# Design review: a minibinder for a fish galectin

Target sequence: MTGVLIQNMSFKTGQTLTITGIPKAESTNFALNIGNSAEDIALHMNPRFDAHGDQSTIIKISFTPEEFLVTLADGSEIHFPNRQGSEKYKYLHFEGEARIYGVEIK

Starting binder sequence: LEGYVKRVRYYSNERGTYRIELYFNDETGVAIIRIYRADDEGGEPLLLIELSYELSDPIFANFDADNLDVSDEAIERNLRLIQ

Modelled complex:
Amino acid sequence: MTGVLIQNMSFKTGQTLTITGIPKAESTNFALNIGNSAEDIALHMNPRFDAHGDQSTIIKISFTPEEFLVTLADGSEIHFPNRQGSEKYKYLHFEGEARIYGVEIK
Amino acid sequence: LEGYVKRVRYYSNERGTYRIELYFNDETGVAIIRIYRADDEGGEPLLLIELSYELSDPIFANFDADNLDVSDEAIERNLRLIQ
Repeated sequence: MTGVLIQNMSFKTGQTLTITGIPKAESTNFALNIGNSAEDIALHMNPRFDAHGDQSTIIKISFTPEEFLVTLADGSEIHFPNRQGSEKYKYLHFEGEARIYGVEIK
Repeated sequence: LEGYVKRVRYYSNERGTYRIELYFNDETGVAIIRIYRADDEGGEPLLLIELSYELSDPIFANFDADNLDVSDEAIERNLRLIQ
């Protein structure tokens, strides 16, 4: 059982959510879900990245009215439309083989 | 959870009381921390945050349940996610 589940977070436009940890394996697959509940998902993606050595930041997610900007540990950026258009989401489920140190919203 | 030793800690601040569940599986080396809202006014505990990590991390070398440390600062950091 590896991952992060948050059901009542306050992730609002203008903020950045950061998941900090160390991925365990090359080509490690993650599942990232942000929305209002497990049944109402606004962002779903399965990012992959090649994790070598000691990397402390896995994913950053910058949230605007127009999009989620997802930045991976290797510097790759993925633009995902904010199709529901909400200014706040409360649900996060992040799953994958990683040692997670923390989750922050700033 | 099958295979895990469980510890429970309660933490209180200005926003209320929280139940912190700590799980450790010595066969896999995985630790799980669950933080619940422990508002007892007729409600069921609400899972707010779940985190897992491997105790093979150098920080947890030679882990036993009495050395699992969830600092007040770590709890408060996680609680800020739900504001």

The target is a galectin from Clupeocephala, possibly a single domain of it, and the binder has 83 residues. The site covers the target's N-terminal strand, M1 to Q7, the following loop with N8, M9, S10 and K12, and the C-terminal strand residues V103, E104 and I105. Target K24, E97 and R99 add further charges.

All structures and outcomes here come from computational prediction, and none has been measured. Each trial is compared with the baseline, the best design up to that point. Substitutions always refer to the binder.

## Trial 1: L46→I / E54→Y / L81→N

L46→I / E54→Y / L81→N is predicted to impair binding. It branches a side chain in binder strand 4, replaces a loop acid with an aromatic ring, and makes a position in the binder's helix polar. Neither this variant nor the starting design has a reliable placement on the target, so contacts cannot explain the loss. The starting design remains the baseline.

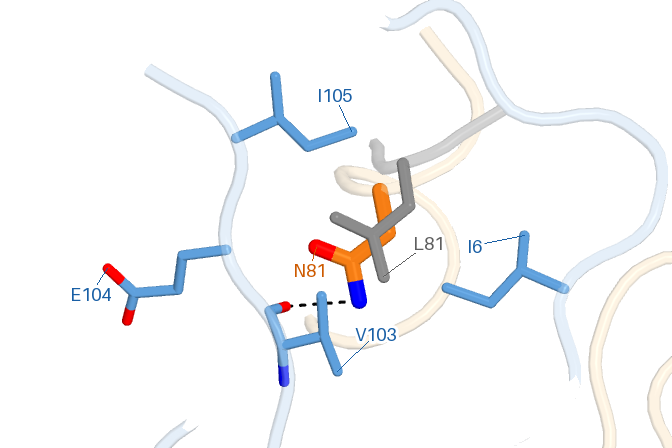
L81→N beside target I6, V103, E104 and I105, with the old side chain in gray, the new one in orange and target residues in blue. In every panel, a dashed line is a polar contact in that particular model; some don't hold up in repeat predictions, and the text doesn't count them.

## Trial 2: Y53→L / L81→Y / I82→M

With Y53→L / L81→Y / I82→M, predicted binding is reduced. Strand 4 loses an aromatic ring, while the end of the helix gains one along with a flexible methionine. The binder's position stays uncertain, and the substitutions are dropped.

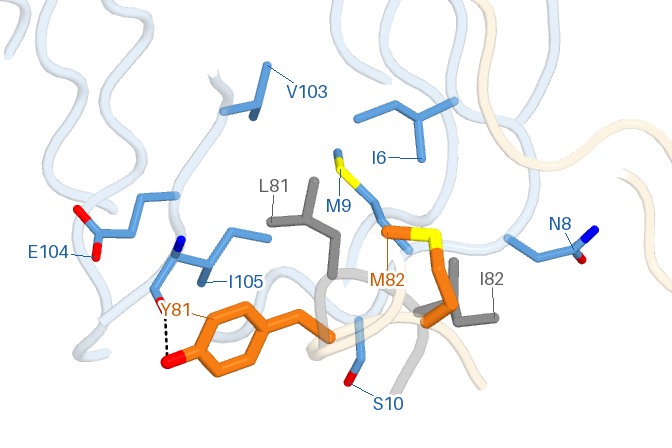
L81→Y / I82→M with target I6, N8 to S10 and V103 to I105.

## Trial 3: L46→F / Y53→H / D57→N

L46→F / Y53→H / D57→N is predicted to be neutral. One strand 4 side chain grows, another becomes a smaller polar ring, and the loop beyond loses a negative charge. Without a trustworthy interface, this says little about what these positions tolerate. The baseline stands.

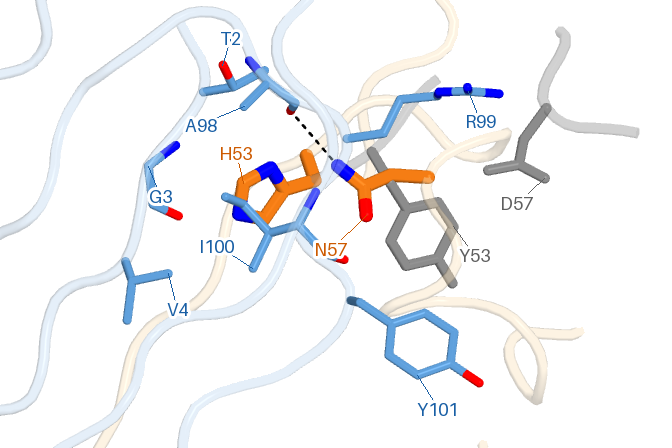
Y53→H / D57→N with target T2 to V4 and A98 to Y101.

## Trial 4: E50→D / L81→I / I82→R

The E50→D / L81→I / I82→R variant is predicted to bind more weakly. It shortens an acid in strand 4 and puts a β-branched residue and a positive charge in the helix. Aspartate generally suits strands less well than glutamate, but no dependable contacts link that to the result. Nothing is kept.

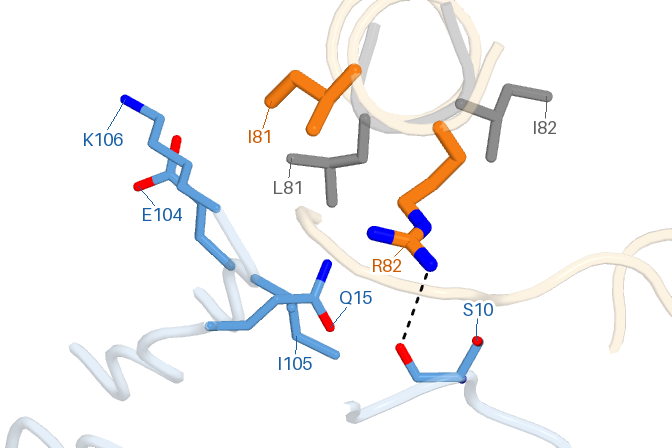
L81→I / I82→R with target S10, Q15 and E104 to K106, the old binder laid onto the new pose.

## Trial 5: L47→F / S52→P / L81→I

Predicted affinity falls with L47→F / S52→P / L81→I. Strand 4 receives a bulky ring and a proline, and the helix again takes isoleucine. Proline has no backbone NH to donate and may disturb the strand, though the unresolved binding mode leaves this a guess. The set is discarded.

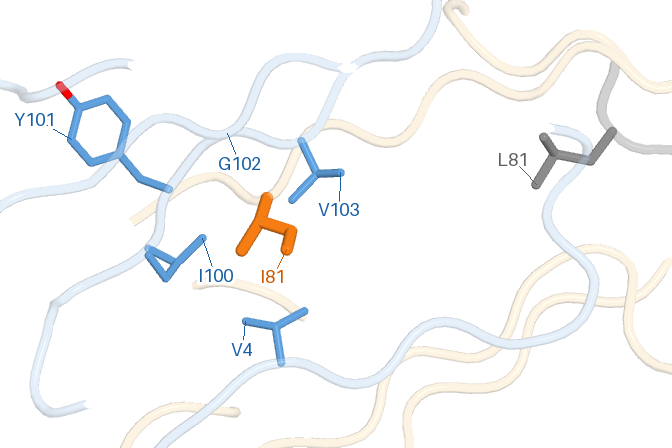
L81→I with target V4 and I100 to V103, the old binder laid onto the new pose.

## Trial 6: V30→W / L48→I / E54→D

V30→W / L48→I / E54→D is predicted to be deleterious. Strand 3 takes a much larger side chain, position 48 in strand 4 stays hydrophobic, and the loop acid shortens. Again there is no credible interface from which to read a cause, and the baseline is unchanged.

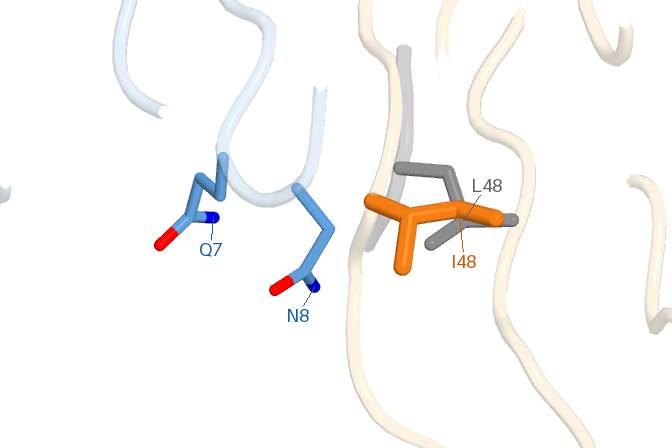
L48→I beside target Q7 and N8.

## Trial 7: L1→M / S52→N / Q83→H

For L1→M / S52→N / Q83→H, predicted binding is reduced. These substitutions alter both ends of the chain and enlarge a small polar residue in strand 4. The model still cannot place the binder with confidence, and none is retained.

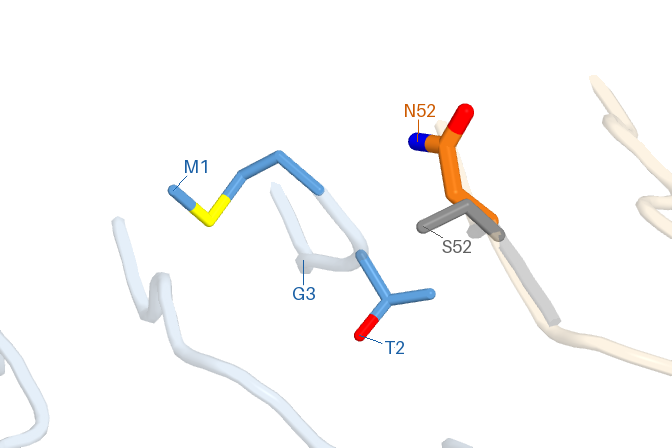
S52→N beside target M1, T2 and G3.

## Trial 8: I49→A / E50→Q / L81→S

I49→A / E50→Q / L81→S is predicted to impair binding. It strips hydrophobic bulk from strand 4 and the helix, and neutralizes an acid. Less nonpolar surface may leave less to bury against the target, but the docking is too uncertain to confirm it. The starting design stays.

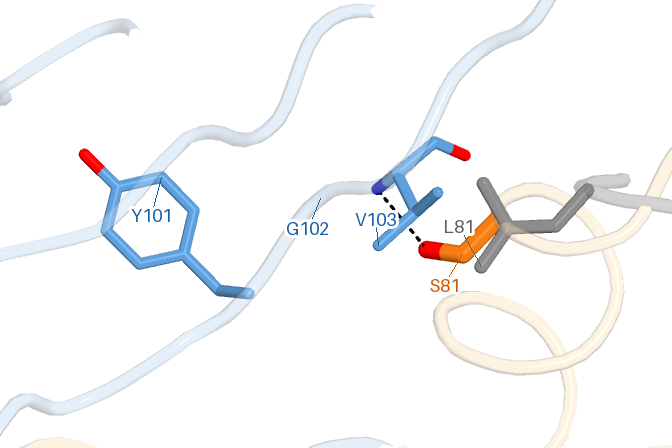
L81→S with target Y101, G102 and V103, the old binder laid onto the new pose.

## Trial 9: L51→E / D57→N / L81→Y

Predicted affinity falls with L51→E / D57→N / L81→Y. A negative charge enters strand 4, another leaves the following loop, and the helix gains a ring. No settled pose accounts for the decline, and the variant is set aside.

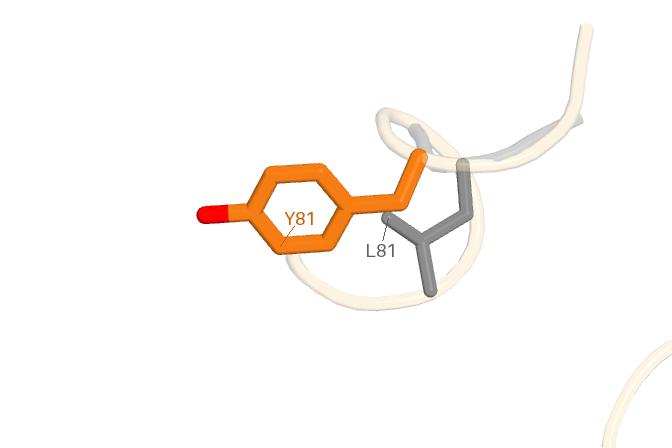
L81→Y with the old binder laid onto the new pose, and no target residue close enough to be drawn.

## Trial 10: L48→Q / I49→V / F60→Y

L48→Q / I49→V / F60→Y is predicted to improve binding greatly. Where the baseline has no defined interface, binder strand 4 now lies along the target's N-terminal strand. Binder Q48 pairs backbone to backbone with target Q7 and also hydrogen-bonds to it through a side chain. Binder V49 rests against target I6, and Y60, in a loop, sits against target G102.

The chemistry suits an exposed strand. Glutamine offers target Q7 a polar partner, which neither leucine nor isoleucine can, and valine is a good strand former that provides a compact nonpolar surface for I6. These features plausibly fix the alignment of the strands, although no substitution can be credited separately. All three enter the new baseline.

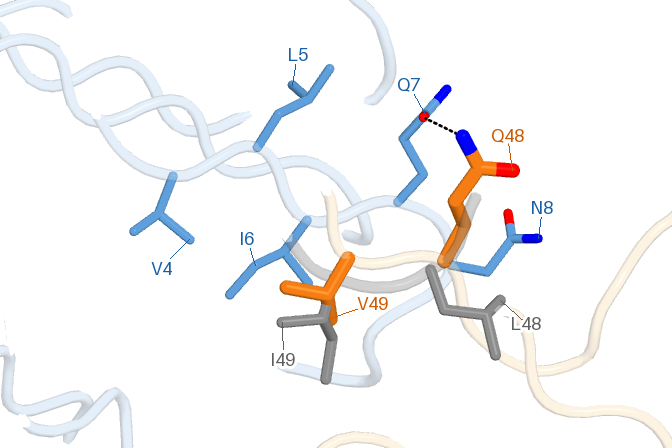
L48→Q / I49→V along target V4 to N8.

## Trial 11: E50→Q / L51→S / E54→D

With E50→Q / L51→S / E54→D, predicted binding is improved. In strand 4, Q50 keeps the backbone pairing that E50 makes with target L5 and adds close contact with that leucine, which may accept a neutral amide more readily than a charge. L51 only grazes target M1 and G3, whereas the smaller S51 settles against M1. In the loop, D54 keeps the salt bridge to target K24 and, like E54, lies near the similarly charged E97.

Other binder residues gain contacts too: S52 meets target G3, D57 forms a salt bridge with K24, and I59 reaches R99. This suggests a closer fit at this end of the strand. E50→Q and E54→D each appeared in a losing set before any interface was defined, so those results were poor guides to their behavior here. All three substitutions are carried forward.

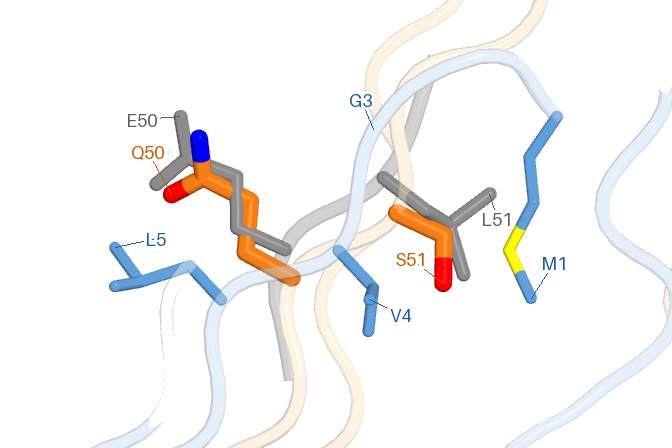
E50→Q / L51→S beside target M1, G3, V4 and L5.

## Trial 12: Q50→L / D57→E / L81→W

The Q50→L / D57→E / L81→W variant is predicted to bind far more weakly. Binder L50 preserves both the pairing and the packing with target L5. The loop changes more: D57 has salt bridges to target K24 and R99, while the longer E57 loses them and only brushes I100 and Y101. Binder D54 also lets go of K24, and I59 leaves R99.

In the helix, L81 nestles among target I6, V103, E104 and I105, and pairs its backbone with S10. W81 keeps most of this, trading E104 for M9. Binder S52 swaps packing against target G3 for a hydrogen bond, and Y53 gains contact with G3 and V4. The broken salt bridges are a likely cost, suggesting that side-chain length matters at 57, though tryptophan's bulk may contribute. The baseline is retained.

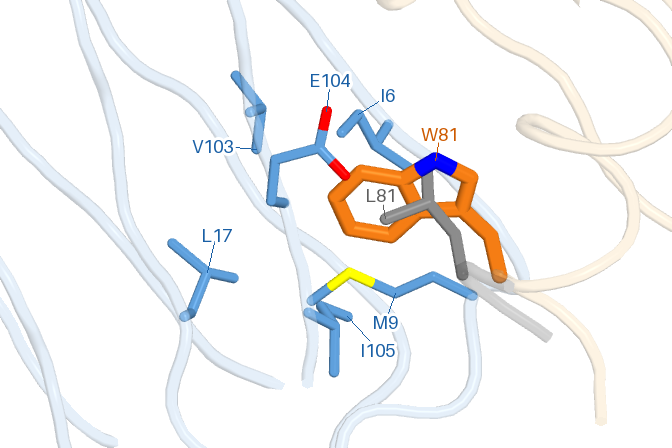
L81→W among target I6, M9, L17 and V103 to I105.

## Trial 13: P45→I / S52→A / Q83→I

P45→I / S52→A / Q83→I is predicted to be deleterious. Binder positions 45 and 83, both in loops, keep their backbone hydrogen bonds to target N8 and K12, respectively. In strand 4, S52 pairs with the backbone of target T2 and G3 and fits closely against G3, but A52 retains only the G3 pairing.

Binder E44 also loses target N8, I59 loses R99, and R77 loses E104. The interface seems to loosen at both ends, perhaps through the loss of serine's hydroxyl and proline's rigidity. These substitutions are not adopted.

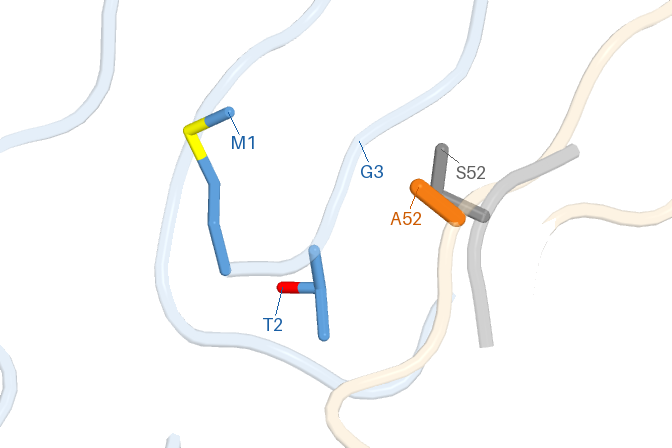
S52→A beside target M1, T2 and G3.

## Trial 14: Q48→L / D57→F / D66→E

Predicted affinity falls sharply with Q48→L / D57→F / D66→E. Back as leucine, binder position 48 gives up its bonds to target Q7 and makes a backbone hydrogen bond to N8. F57 lies against target K24 and R99 but cannot form the salt bridges of D57. Loop position 66 has no consistent target contact in either form.

The binder also shifts. Its Q50 now pairs with target Q7 and its S52 with L5, a slip of two residues along the strand. Binder Y53 picks up target V4, while E44 and P45 lose N8 and L47 loses M9. Backbone bonds can form in more than one alignment, so the side chains of Q48 and D57 may be what selects between them. The baseline holds.

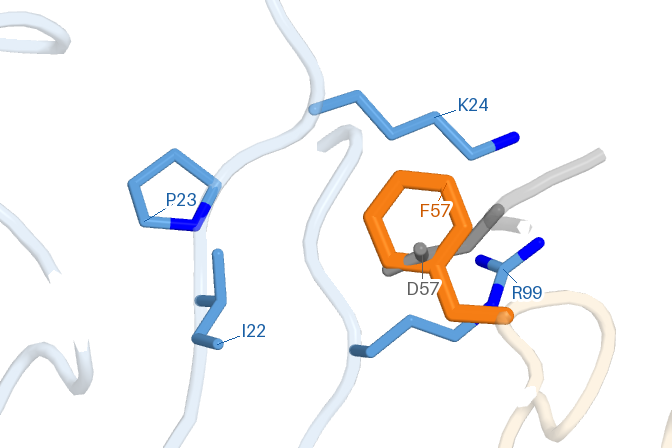
D57→F with target I22, P23, K24 and R99, the old binder laid onto the new pose.

## Trial 15: E44→L / L46→Y / Y53→M

E44→L / L46→Y / Y53→M is predicted to impair binding severely. In the loop before strand 4, E44 hydrogen-bonds to target N8, which a leucine side chain cannot do. Y46, like L46, makes only glancing contact with N8. At the strand's other end, Y53 lies against target M1, whereas M53 finds no lasting partner.

Binder S52 also loses its packing with target G3, and I59 with R99. Removing a hold at each end of the strand probably explains the loss, and the set is rejected.

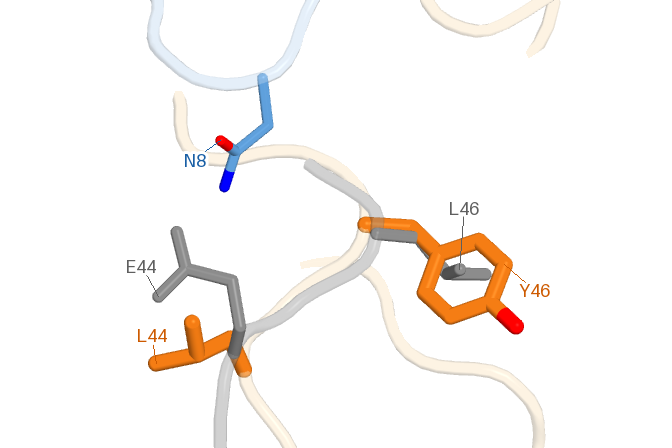
L46→Y / E44→L beside target N8.

## Trial 16: L46→E / L81→I / Q83→M

With L46→E / L81→I / Q83→M, predicted binding is greatly reduced, and the binder no longer has a reliable pose. In the baseline, binder L46 has little contact with target N8, and Q83 bonds to K12 through its backbone. L81 is far more involved, engaging the patch around target I6, V103 and I105 as well as the backbone of S10.

Isoleucine branches closer to the backbone and may fit both that patch and the helix less well. This makes L81→I a plausible cause, but the new charge at 46 and the methionine at 83 cannot be excluded. None is kept.

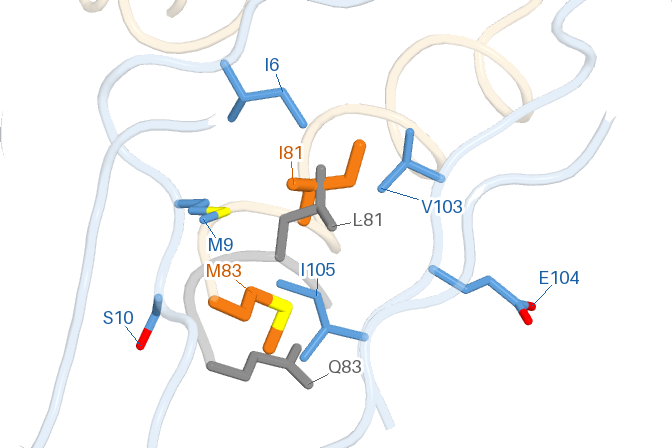
L81→I / Q83→M with target I6, M9, S10 and V103 to I105.

## The best design

The best design comes from trial 11 and carries L48→Q / I49→V / E50→Q / L51→S / E54→D / F60→Y. It has a confidently modelled interface and is predicted to bind far more tightly than the starting design.

Final binder sequence: LEGYVKRVRYYSNERGTYRIELYFNDETGVAIIRIYRADDEGGEPLLQVQSSYDLSDPIYANFDADNLDVSDEAIERNLRLIQ

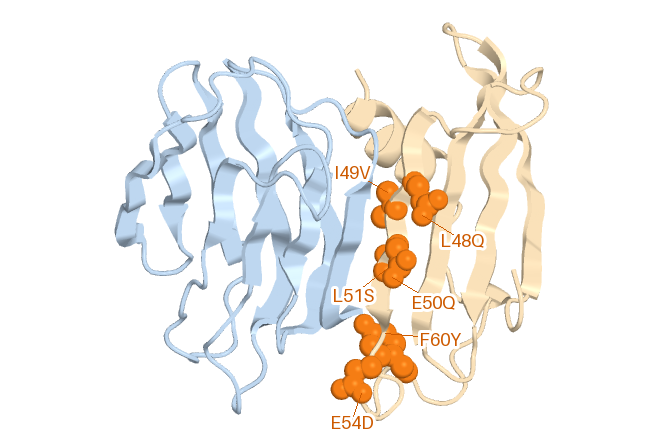
The whole final complex, with the target in pale blue, the binder in pale orange and side chains that differ from the start as orange spheres.

## What this target wants from a binder

The predictions favor a strand that pairs with the target's N-terminal strand: binder 48 with Q7, 50 with L5, and 52 with T2 and G3. The preferred side chains are glutamines at 48 and 50, a compact hydrophobe at 49 against target I6, and small polar serines at 51 and 52. At one end, binder E44 and P45 bond to target N8 and L47 meets M9. At the other, Y53 lies against target M1 and Y60 hydrogen-bonds to its backbone.

Beyond the strand, the models favor short acids at binder 54 and 57 for target K24, with D57 and I59 also engaging R99. In the helix, they favor leucine at 81 for the I6, V103 and I105 patch, with binder R77 and R80 engaging target E104.

The predictions argue against hydrophobes in place of binder E44 or Q48, a longer or aromatic residue at 57, loss of the S52 hydroxyl or Y53 ring, and bulkier or β-branched residues at 81. Each caution rests on substitutions made together, so the individual contributions remain inferred.